Student: Let's start with the target, a T9SS C-terminal target domain-containing protein from Ignavibacteriales. Its sequence, which may be one domain of the whole protein, is: MRMDGNIMSIWTALIDDSQLATGIEQEQHVPSEFRLYQNYPNPFNPETTISYDLKEPAHIQLKVYNVLGLEIATLVDESKQPGNYKVTVNARHLERSREMASGVYVYRLTTGKSEAVCKMVYLK
The binder is a minibinder of 75 residues, and the starting design reads: SNYSEKERKEIALEALKIVAEESKELPKVKRPDKTILEAILEMAKEIYEKYYNDKEIAEMAEKLIEKYKKFIESQ

Predicted complex (target, then binder):
Amino acid sequence: MRMDGNIMSIWTALIDDSQLATGIEQEQHVPSEFRLYQNYPNPFNPETTISYDLKEPAHIQLKVYNVLGLEIATLVDESKQPGNYKVTVNARHLERSREMASGVYVYRLTTGKSEAVCKMVYLK
Amino acid sequence: SNYSEKERKEIALEALKIVAEESKELPKVKRPDKTILEAILEMAKEIYEKYYNDKEIAEMAEKLIEKYKKFIESQ
């Protein structure tokens, strides 16, 4: 199974150049693809930024899971227009007031018809 | 944050150790999301591919790869 549109490496976020939209202009500044970016910084302590692109209107969910595949937080759960988005994660102040332990986590962006996952590393 | 190759290696090893400790068994009550288990498997494979010449990292990555393949197959 292959996940399209993902950057799936713990190490690439430190060098990732994701400033694509600044060099090309279209009639509407709508991304050409659904994409979930590797968080930056990674590893993080205590904050990191998750970026994603939507090419069409969708109800999206952005959720965080532990290594056992269990959901531990929902970062976004709402309808959004096409665009470029960022969400800040703070390991000390997750939804439901739970503090993250040092560890590996997976974040997953879903729409009605698309999904993408990336991994992030929290090290106190 | 820029990391040296030595630091990246140490982070990779620490990540494997944490995953191994936290994944001794799957939850019995809730069904784990298969896509998430596959993401962890892929992480372990990527670490193996990058650091297969480091014996400690390679052995730990191989163990996690085998463990997560079994987790996924049991779904």
């Amino acid at each position: 199974m292959r996940m399209d549109g993902n950057i799936m490496s713990i190490w690439t976020a430190l060098i990732d150049d994701s400033q694509l939209a600044t060099g090309i202009e279209q009639e509407q500044h709508v991304p050409s693809e659904f994409r979930l970016y590797q968080n930056y910084p990674n590893p993080f302590n205590p904050e990191t930024t998750i970026s994603y692109d939507l090419k069409e209107p969708a109800h999206i969910q952005l959720k965080v899971y532990n290594v056992l595949g269990l959901e531990i937080a929902t970062l976004v759960d709402e309808s959004k227009q096409p665009g470029n988005y960022k969400v800040t994660v703070n390991a000390r102040h997750l939804e439901r007031s739970r503090e993250m332990a040092s560890g590996v986590y997976v974040y997953r962006l879903t729409t009605g018809k698309s999904e993408a996952v990336c991994k992030m590393v929290y090290l106190k | 944050s820029n990391y040296s190759e030595k630091e990246r290696k140490e982070i990779a090893l620490e990540a494997l150790k944490i995953v191994a400790e936290e994944s001794k068994e799957l939850p019995k009550v809730k069904r784990p999301d298969k896509t998430i288990l596959e993401a962890i498997l892929e992480m372990a494979k990527e670490i193996y591919e990058k650091y297969y010449n480091d014996k400690e990292i390679a052995e730990m990555a191989e163990k996690l790869i085998e463990k997560y393949k079994k987790f996924i197959e049991s779904q």
How does it sit on the target?

Tutor: Mostly through its first two helices. Every effect on binding discussed here is an estimate from modeled structures, and none has been tested by experiment. On helix 1, the binder's Ile18 and Val19 lie along the target's strand residues Gly103 and Val104, with Val19 also against the target's Val67, while Arg8 and Ala12 rest on the target's Trp11. On helix 2, the binder's Ile36, Ala39, Ile40 and Met43 cover a greasy strip that includes the target's Val67, Val104 and Val106. Further along, Ile47 and Tyr51 reach the target's Trp11. The binder's Asp33, in the loop between the helices, forms a salt bridge with the target's Arg108 and a backbone hydrogen bond with its Gly69. Helix 3 stays mostly away, though its Tyr68 side chain hydrogen-bonds to the backbone of the target's Val67.

Student: The first candidate carries A39W. Ala39 is in the middle of helix 2, against the target's Val106. What does a much larger aromatic do there?

Tutor: It is computed to be strongly unfavorable, so the parent sequence stays as it is. The model no longer settles on a trustworthy placement, so no new contacts can be read. Tryptophan is probably too bulky for a spot that holds alanine.

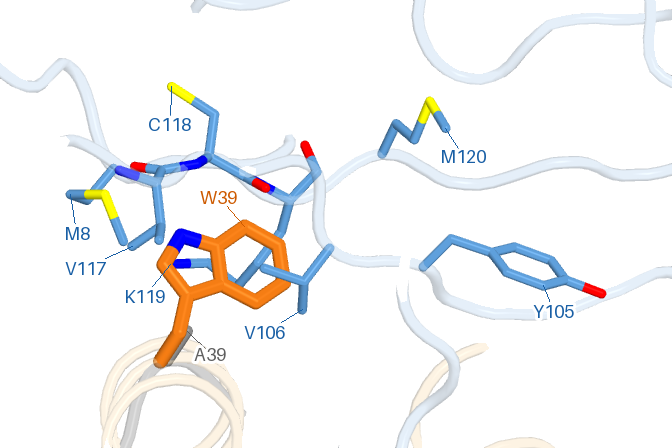
A39W laid onto the earlier design's pose, near the target's Tyr105, Val106, Val117 and Lys119, with the old side chain gray, the new one orange and the target's residues blue. The close-ups each come from a single predicted structure, whose polar contacts are dashed; only those that persist from model to model count as bonds in the text.

Student: Next is T35R/I40V, both on helix 2. Thr35 only grazes the target's Arg108, Glu115 and Val117, while Ile40 packs against its Val67 and Val106. Does the pair change the prediction?

Tutor: Hardly: it ranks level with the parent sequence, which is kept. Arg35 gains a salt bridge with the target's Glu115 and lies along Arg108 and Val117. Val40 keeps Val67 but gives up Val106. One possible reading is that the new charge pairing is offset by the nearby positive Arg108 and the smaller side chain at 40, but the two mutations aren't separated.

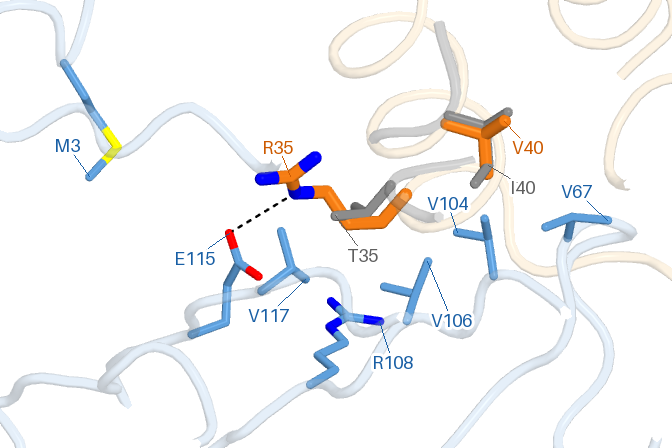
T35R and I40V beside the target's Val67, Val106, Arg108, Glu115 and Val117.

Student: Now four together: S23Y/P27V/E42F/M43D. Ser23 and Glu42 have only glancing contact, with the target's Leu68 and Lys119 respectively. Pro27, at the end of helix 1, packs on Leu68 and Leu70. Met43 on helix 2 touches Ile10, Val104 and Lys119. What is expected?

Tutor: The candidate is expected to hurt binding badly, and the parent sequence is unchanged. No reliable interface comes out of the modeling. Putting a negative charge where Met43 meets the target's Ile10 and Val104 is a plausible cause, but with four mutations at once, none can be blamed alone.

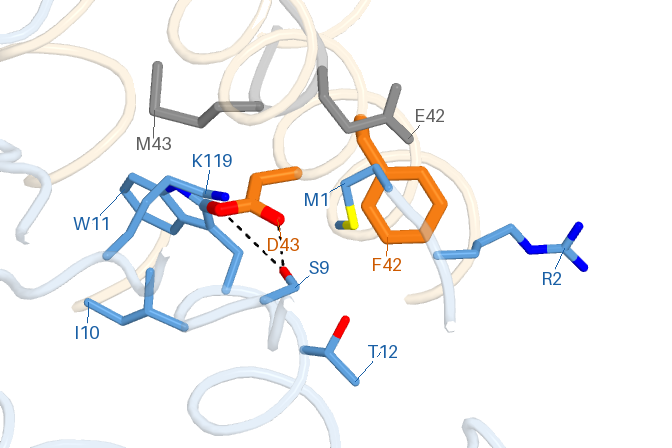
M43D and E42F near the target's Ile10, Trp11 and Lys119.

Student: Another group of four is S1R/R8L/L26K/E46I. Ser1 just reaches the target's Tyr40, Arg8 packs on Trp11, Leu26 brushes Leu68, and Glu46 sits near Met8 and Lys119. How does this one do?

Tutor: It underperforms the parent sequence in silico by a wide margin and is dropped. The predicted complex is too uncertain to show what replaces the old contacts. L26K places a charge beside the target's greasy Leu68, which may contribute, though the mutations can't be told apart.

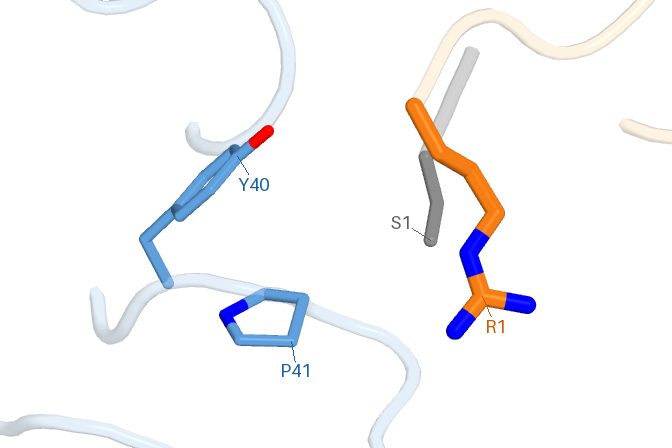
S1R laid onto the earlier design's pose, near the target's Tyr40 and Pro41.

Student: E22D/P27M changes two residues on helix 1. Glu22 lightly touches the target's Val67, Leu68 and Ser102, and Pro27 packs on Leu68 and Leu70. Aspartate keeps the charge, and methionine is still greasy.

Tutor: Even so, the pair is expected to reduce affinity sharply, so the parent sequence remains in place. Again, the binder has no dependable position in the model. Nothing in the contacts explains why such mild-looking swaps cost so much, or which of them matters.

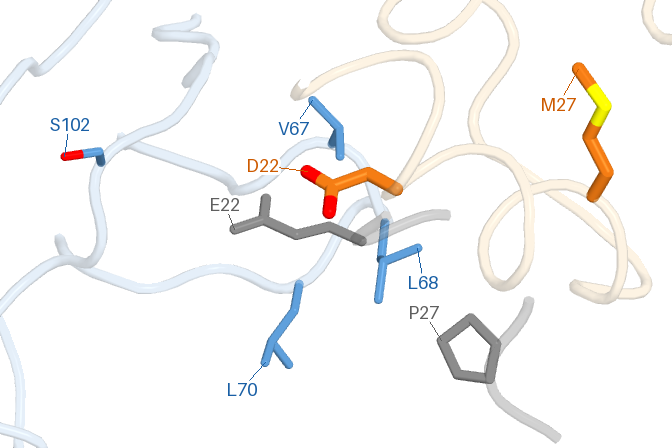
E22D and P27M near the target's Val67, Leu68, Leu70 and Ser102.

Student: A15S/I40V comes next. Ala15, on helix 1, barely meets the target's Val104. Ile40 packs on Val67 and Val106, as before.

Tutor: This candidate is computed to be neutral, so it isn't carried forward. Ser15 makes only slight contact with the target's Ile10, Val104 and Val121, and Val40 again keeps Val67 without Val106. Elsewhere, the binder's Glu46 gains Ser9 while its Ile11 loses Leu123. Serine is small and polar, so it probably adds little beside valines.

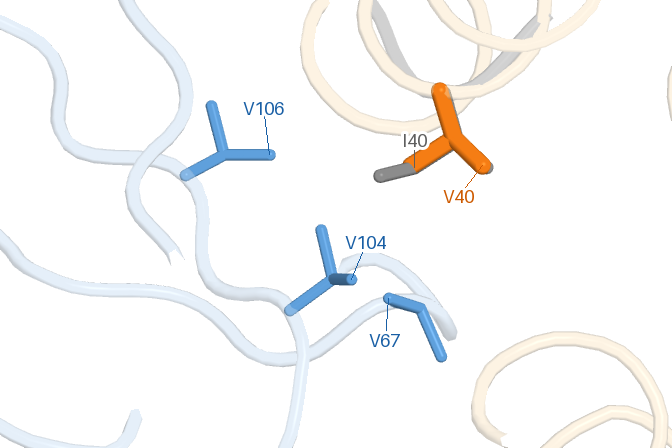
I40V near the target's Val67, Val104 and Val106.

Student: M60K is a single mutation on helix 3, at a residue with no steady contact with the target. Can it matter?

Tutor: It is expected to help, and Lys60 joins the parent sequence. The new side chain doesn't touch the target either. The one contact gained is elsewhere, between the binder's Arg8 and the target's Ile15. The contacts don't really account for the improvement.

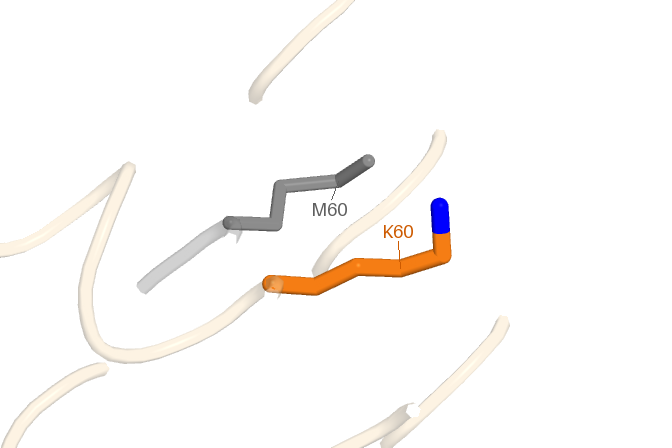
M60K on helix 3, with no target residue close enough to be drawn.

Student: M43S tests Met43 by itself. In the current parent sequence it packs on the target's Val104 and Lys119.

Tutor: Alone, this mutation ranks far worse, and methionine stays. The model loses its confident arrangement, so Ser43 can't be assigned any contacts. A short polar side chain probably can't replace the greasy surface that methionine lays over Val104.

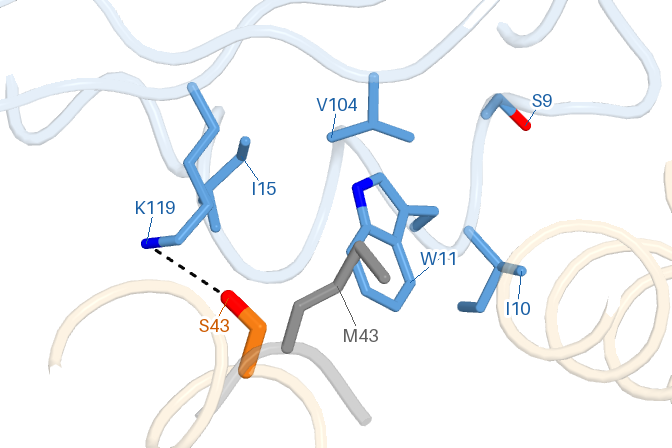
M43S near the target's Ile10, Trp11, Val104 and Lys119.

Student: L26H is also a single change, near the end of helix 1. Leu26 has slight contact with the target's Leu68.

Tutor: It is computed to be unfavorable, and leucine is kept. His26 has no lasting contact with the target, although the binder's Phe71 moves onto Leu68. Histidine is more polar than leucine, which likely suits a leucine neighbor less well.

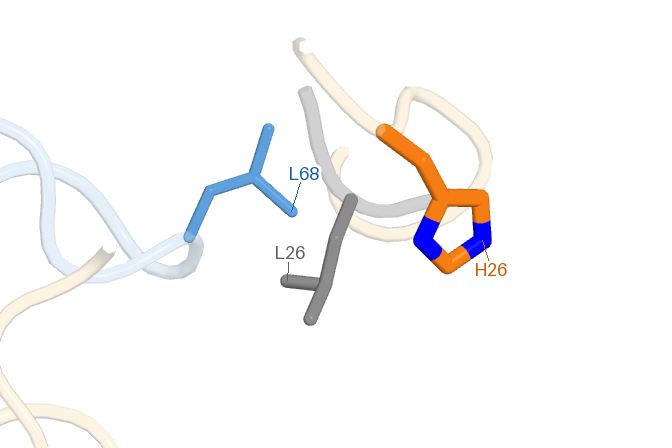
L26H near the target's Leu68.

Student: A15I/T35V puts a larger greasy residue at 15 and swaps threonine for valine at 35. Ala15 barely meets the target's Val104, and Thr35 only skims Arg108, Glu115 and Val117.

Tutor: The pair outperforms the parent sequence in silico, so Ile15 and Val35 are both carried forward. Ile15 now packs on the target's Val104 and Val121, while Val35 still only skims the same three residues. The added greasy contact at 15 is the likelier source of the gain, but the two mutations were never modeled apart.

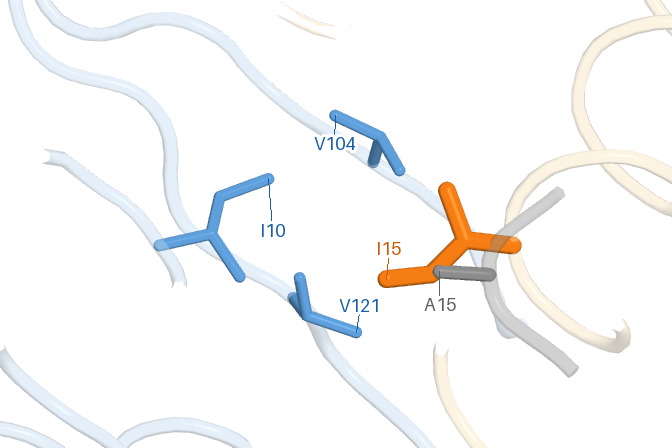
A15I near the target's Ile10, Val104 and Val121.

Student: R31K keeps the positive charge, in the loop between helices 1 and 2. Arg31 has no steady contact with the target.

Tutor: The prediction is essentially unmoved, and arginine stays. Lys31 lightly touches the target's Leu70. Around it, the binder's Asp33 gains contacts with Tyr65 and Gly69, while Ala12, Ile15 and Ala39 each lose one. Swapping one positive side chain for another at the margin probably changes little.

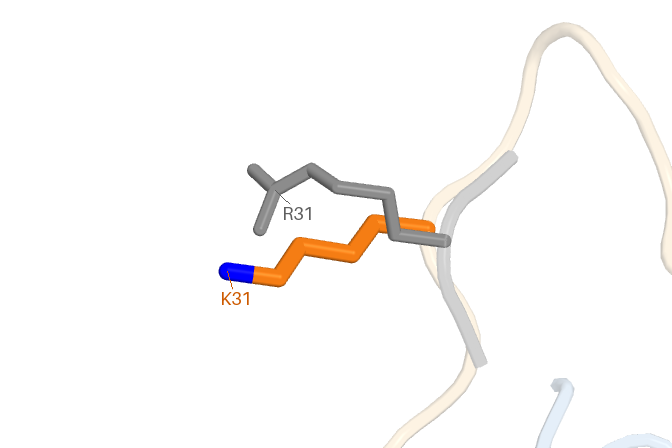
R31K in the loop, with no target residue close enough to be drawn.

Student: A39V returns to the middle of helix 2 with a modest increase in size. Ala39 packs on the target's Val106 and Lys119, and its backbone hydrogen-bonds to Lys119.

Tutor: On its own, it makes no clear difference to the predicted ranking, so alanine remains for now. Val39 reaches the target's Ile7, Val106, Val117 and Lys119, but the hydrogen bond to Lys119 goes, as does the binder's Ile40 contact with Val106. Those gains and losses may roughly cancel.

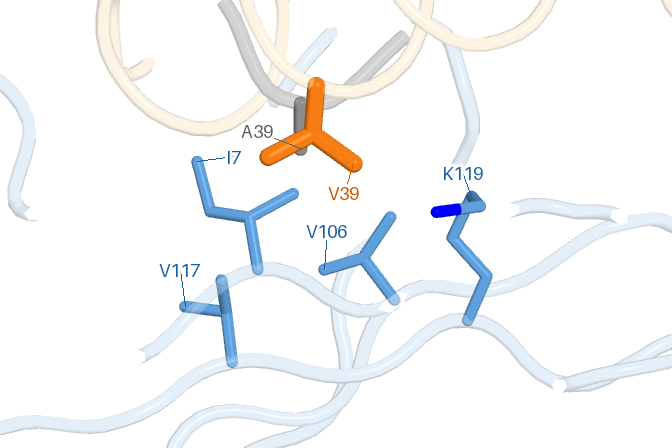
A39V near the target's Ile7, Val106, Val117 and Lys119.

Student: Now A39V comes with company: A20S/K30G/A39V/I72L. Ala20 on helix 1 and Ile72 on helix 3 have no steady contact with the target. Lys30, in the loop, packs on its Leu70. Ala39 is as you just described.

Tutor: Together they are expected to enhance affinity, and all four enter the parent sequence. Val39 packs on the target's Val106, Val117 and Lys119. Gly30 gives up Leu70, but the binder's neighboring Val29 now covers Leu68 and Leu70, taking over from Pro27. Ser20 and Leu72 still touch nothing on the target. Greasy Val29 may suit the two leucines well, but the contacts can't say which mutation brings the gain.

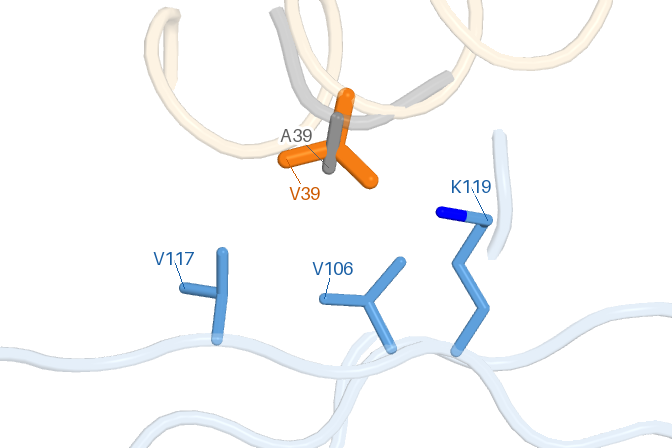
A39V near the target's Val106, Val117 and Lys119.

Student: R8K/L37S pairs one change on each of the first two helices. Arg8's side chain hydrogen-bonds to the backbone of the target's Leu14, and Leu37 packs on Leu68.

Tutor: This candidate is computed to be highly unfavorable, and the parent sequence holds. Lys8 only grazes the target's Trp11 and Ile15, and Ser37 has no steady contact. The binder's Asp33 also loses its Tyr65 packing and its backbone hydrogen bond with Gly69. Losing greasy cover over Leu68 is a likely factor, but the share of each mutation is unknown.

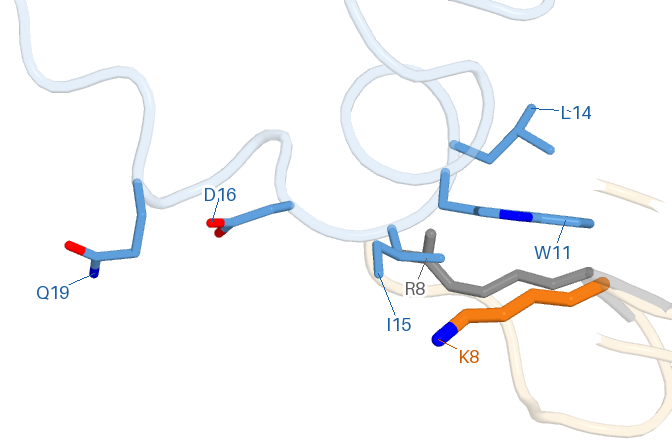
R8K near the target's Trp11, Leu14 and Ile15.

Student: Y3F/I36E/L37I/Y51H spreads out further. Tyr3 packs on the target's Pro43, Ile36 on Tyr65, Gly69 and Val106, Leu37 on Leu68, and Tyr51 on Trp11.

Tutor: The group ranks much worse, so nothing is carried forward. The modeling can't place this binder with any certainty. I36E puts a charge among largely greasy neighbors, which is a reasonable suspect, though three other contact residues change with it.

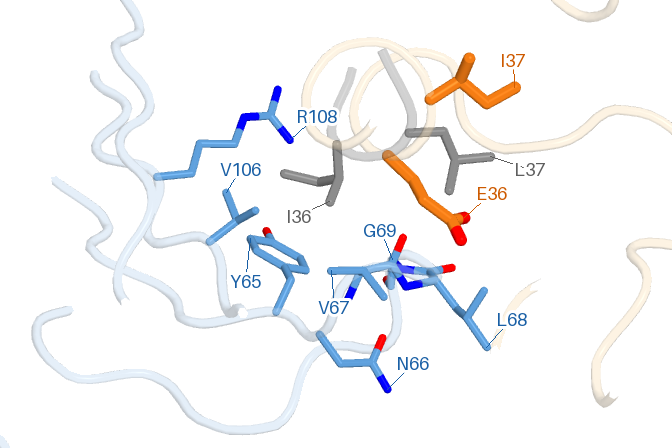
I36E and L37I near the target's Tyr65, Leu68, Gly69 and Val106.

Student: E22T/I40V revisits two positions. In the present parent sequence, Glu22 and Ile40 both pack on the target's Val67.

Tutor: The result is a tie, and the parent sequence is retained. Thr22 holds Val67 and adds Leu68, while Val40 keeps Val67. The binder's Ile11 and Pro32 also pick up Pro43 and Gly69. Both new side chains still cover Val67, which may be why so little changes.

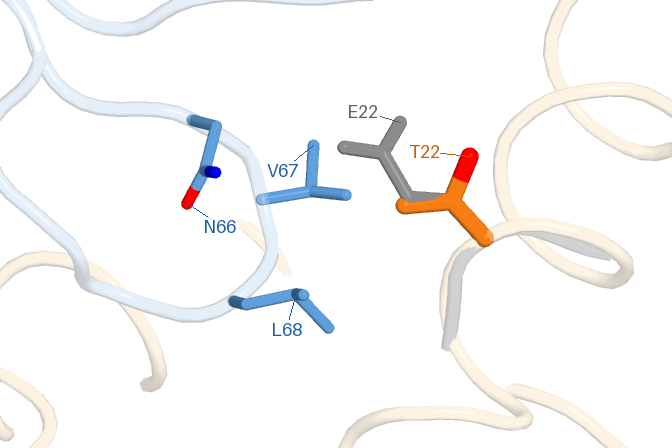
E22T near the target's Asn66, Val67 and Leu68.

Student: V19I/L37Q adds bulk on helix 1 and polarity on helix 2. Val19 packs on the target's Val67 and Val104, and Leu37 on Leu68.

Tutor: The pair is expected to hurt, so both original residues stay. Ile19 keeps Val67 but loses Val104. Gln37's side chain hydrogen-bonds to the backbone of Leu68 instead of packing on it. Other contacts shift both ways: Ile18 gains Val104 while Ile15 loses it. A polar side chain may be a poor trade beside Leu68, but V19I could share the blame.

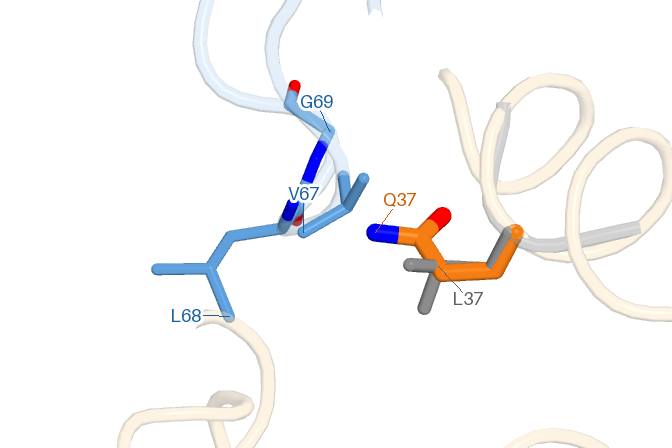
L37Q near the target's Val67, Leu68 and Gly69.

Student: L26V changes leucine to a slightly smaller greasy residue. Leu26 now packs firmly on the target's Leu68.

Tutor: This single mutation is predicted to be severely damaging, and leucine is kept. Val26 no longer holds Leu68. The binder's Pro27 moves onto Leu68 and Leu70, but Val29 leaves both. Valine's shorter side chain probably can't cover Leu68 as leucine does.

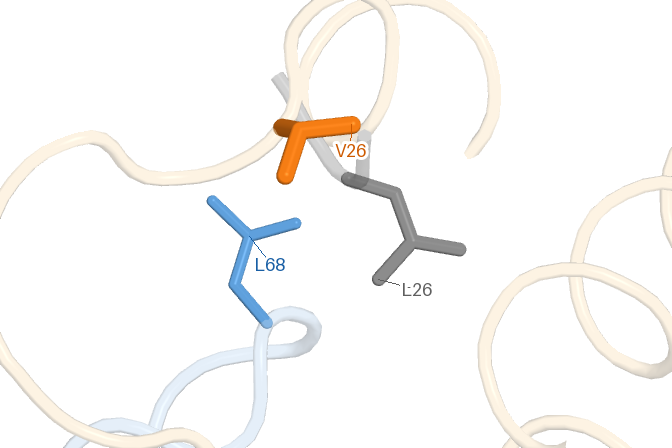
L26V near the target's Leu68.

Student: So which sequence comes out on top?

Tutor: The parent sequence that already held Lys60, Ile15, Val35, Ser20, Gly30, Val39 and Leu72. It ranks far better than the starting design in silico, with a confidently predicted interface. The final sequence is: SNYSEKERKEIALEILKIVSEESKELPKVGRPDKVILEVILEMAKEIYEKYYNDKEIAEKAEKLIEKYKKFLESQ

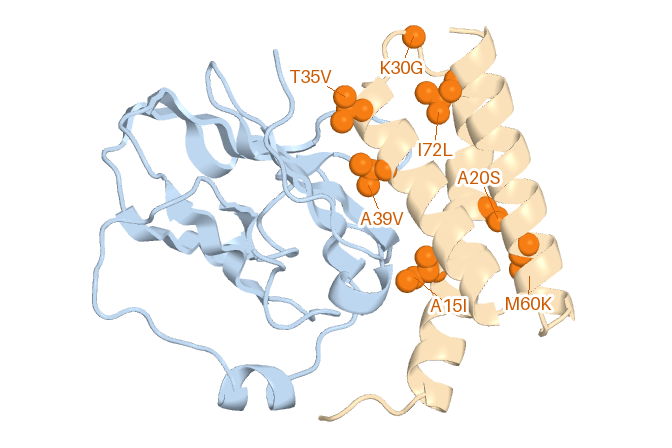
The whole final complex, with the target pale blue, the binder pale orange and the side chains that differ from the start shown as orange spheres.

Student: What does this target want from a binder, then?

Tutor: The predictions favor two helices that lay greasy side chains over the target's Val67, Leu68, Val104 and Val106. The clearest evidence is at Met43 and Leu26, where single mutations isolate the effect. Position 43 favors a long, greasy side chain, and serine there is costly. Position 26 favors leucine: histidine ranks worse, and even valine ranks far worse.

Other lessons are less certain. At 15, isoleucine appears in a better-ranked pair, while serine, in another pair, changes nothing. At 39, valine is neutral alone and part of a successful group, but tryptophan is strongly disfavored, so moderate size looks safest. Leucine at 37 and isoleucine at 36 are worth keeping, since every candidate that changes them ranks worse, though always with other mutations. The same caution applies to Arg8 and Pro27. Position 40 accepts valine or isoleucine in every pairing tried, and 35 tolerates quite different side chains.

At the edges, Asp33 pairs with the target's Arg108, while Ile47 and Tyr51 cover its Trp11. Asp33 and Ile47 were never varied, so their value is inferred from contacts alone. Above all, avoid putting charged or small polar side chains against the greasy strip, and avoid assuming that a new salt bridge or hydrogen bond pays for lost packing. Lys60 is a reminder that a helpful change can lie away from the interface, for reasons the contacts don't reveal.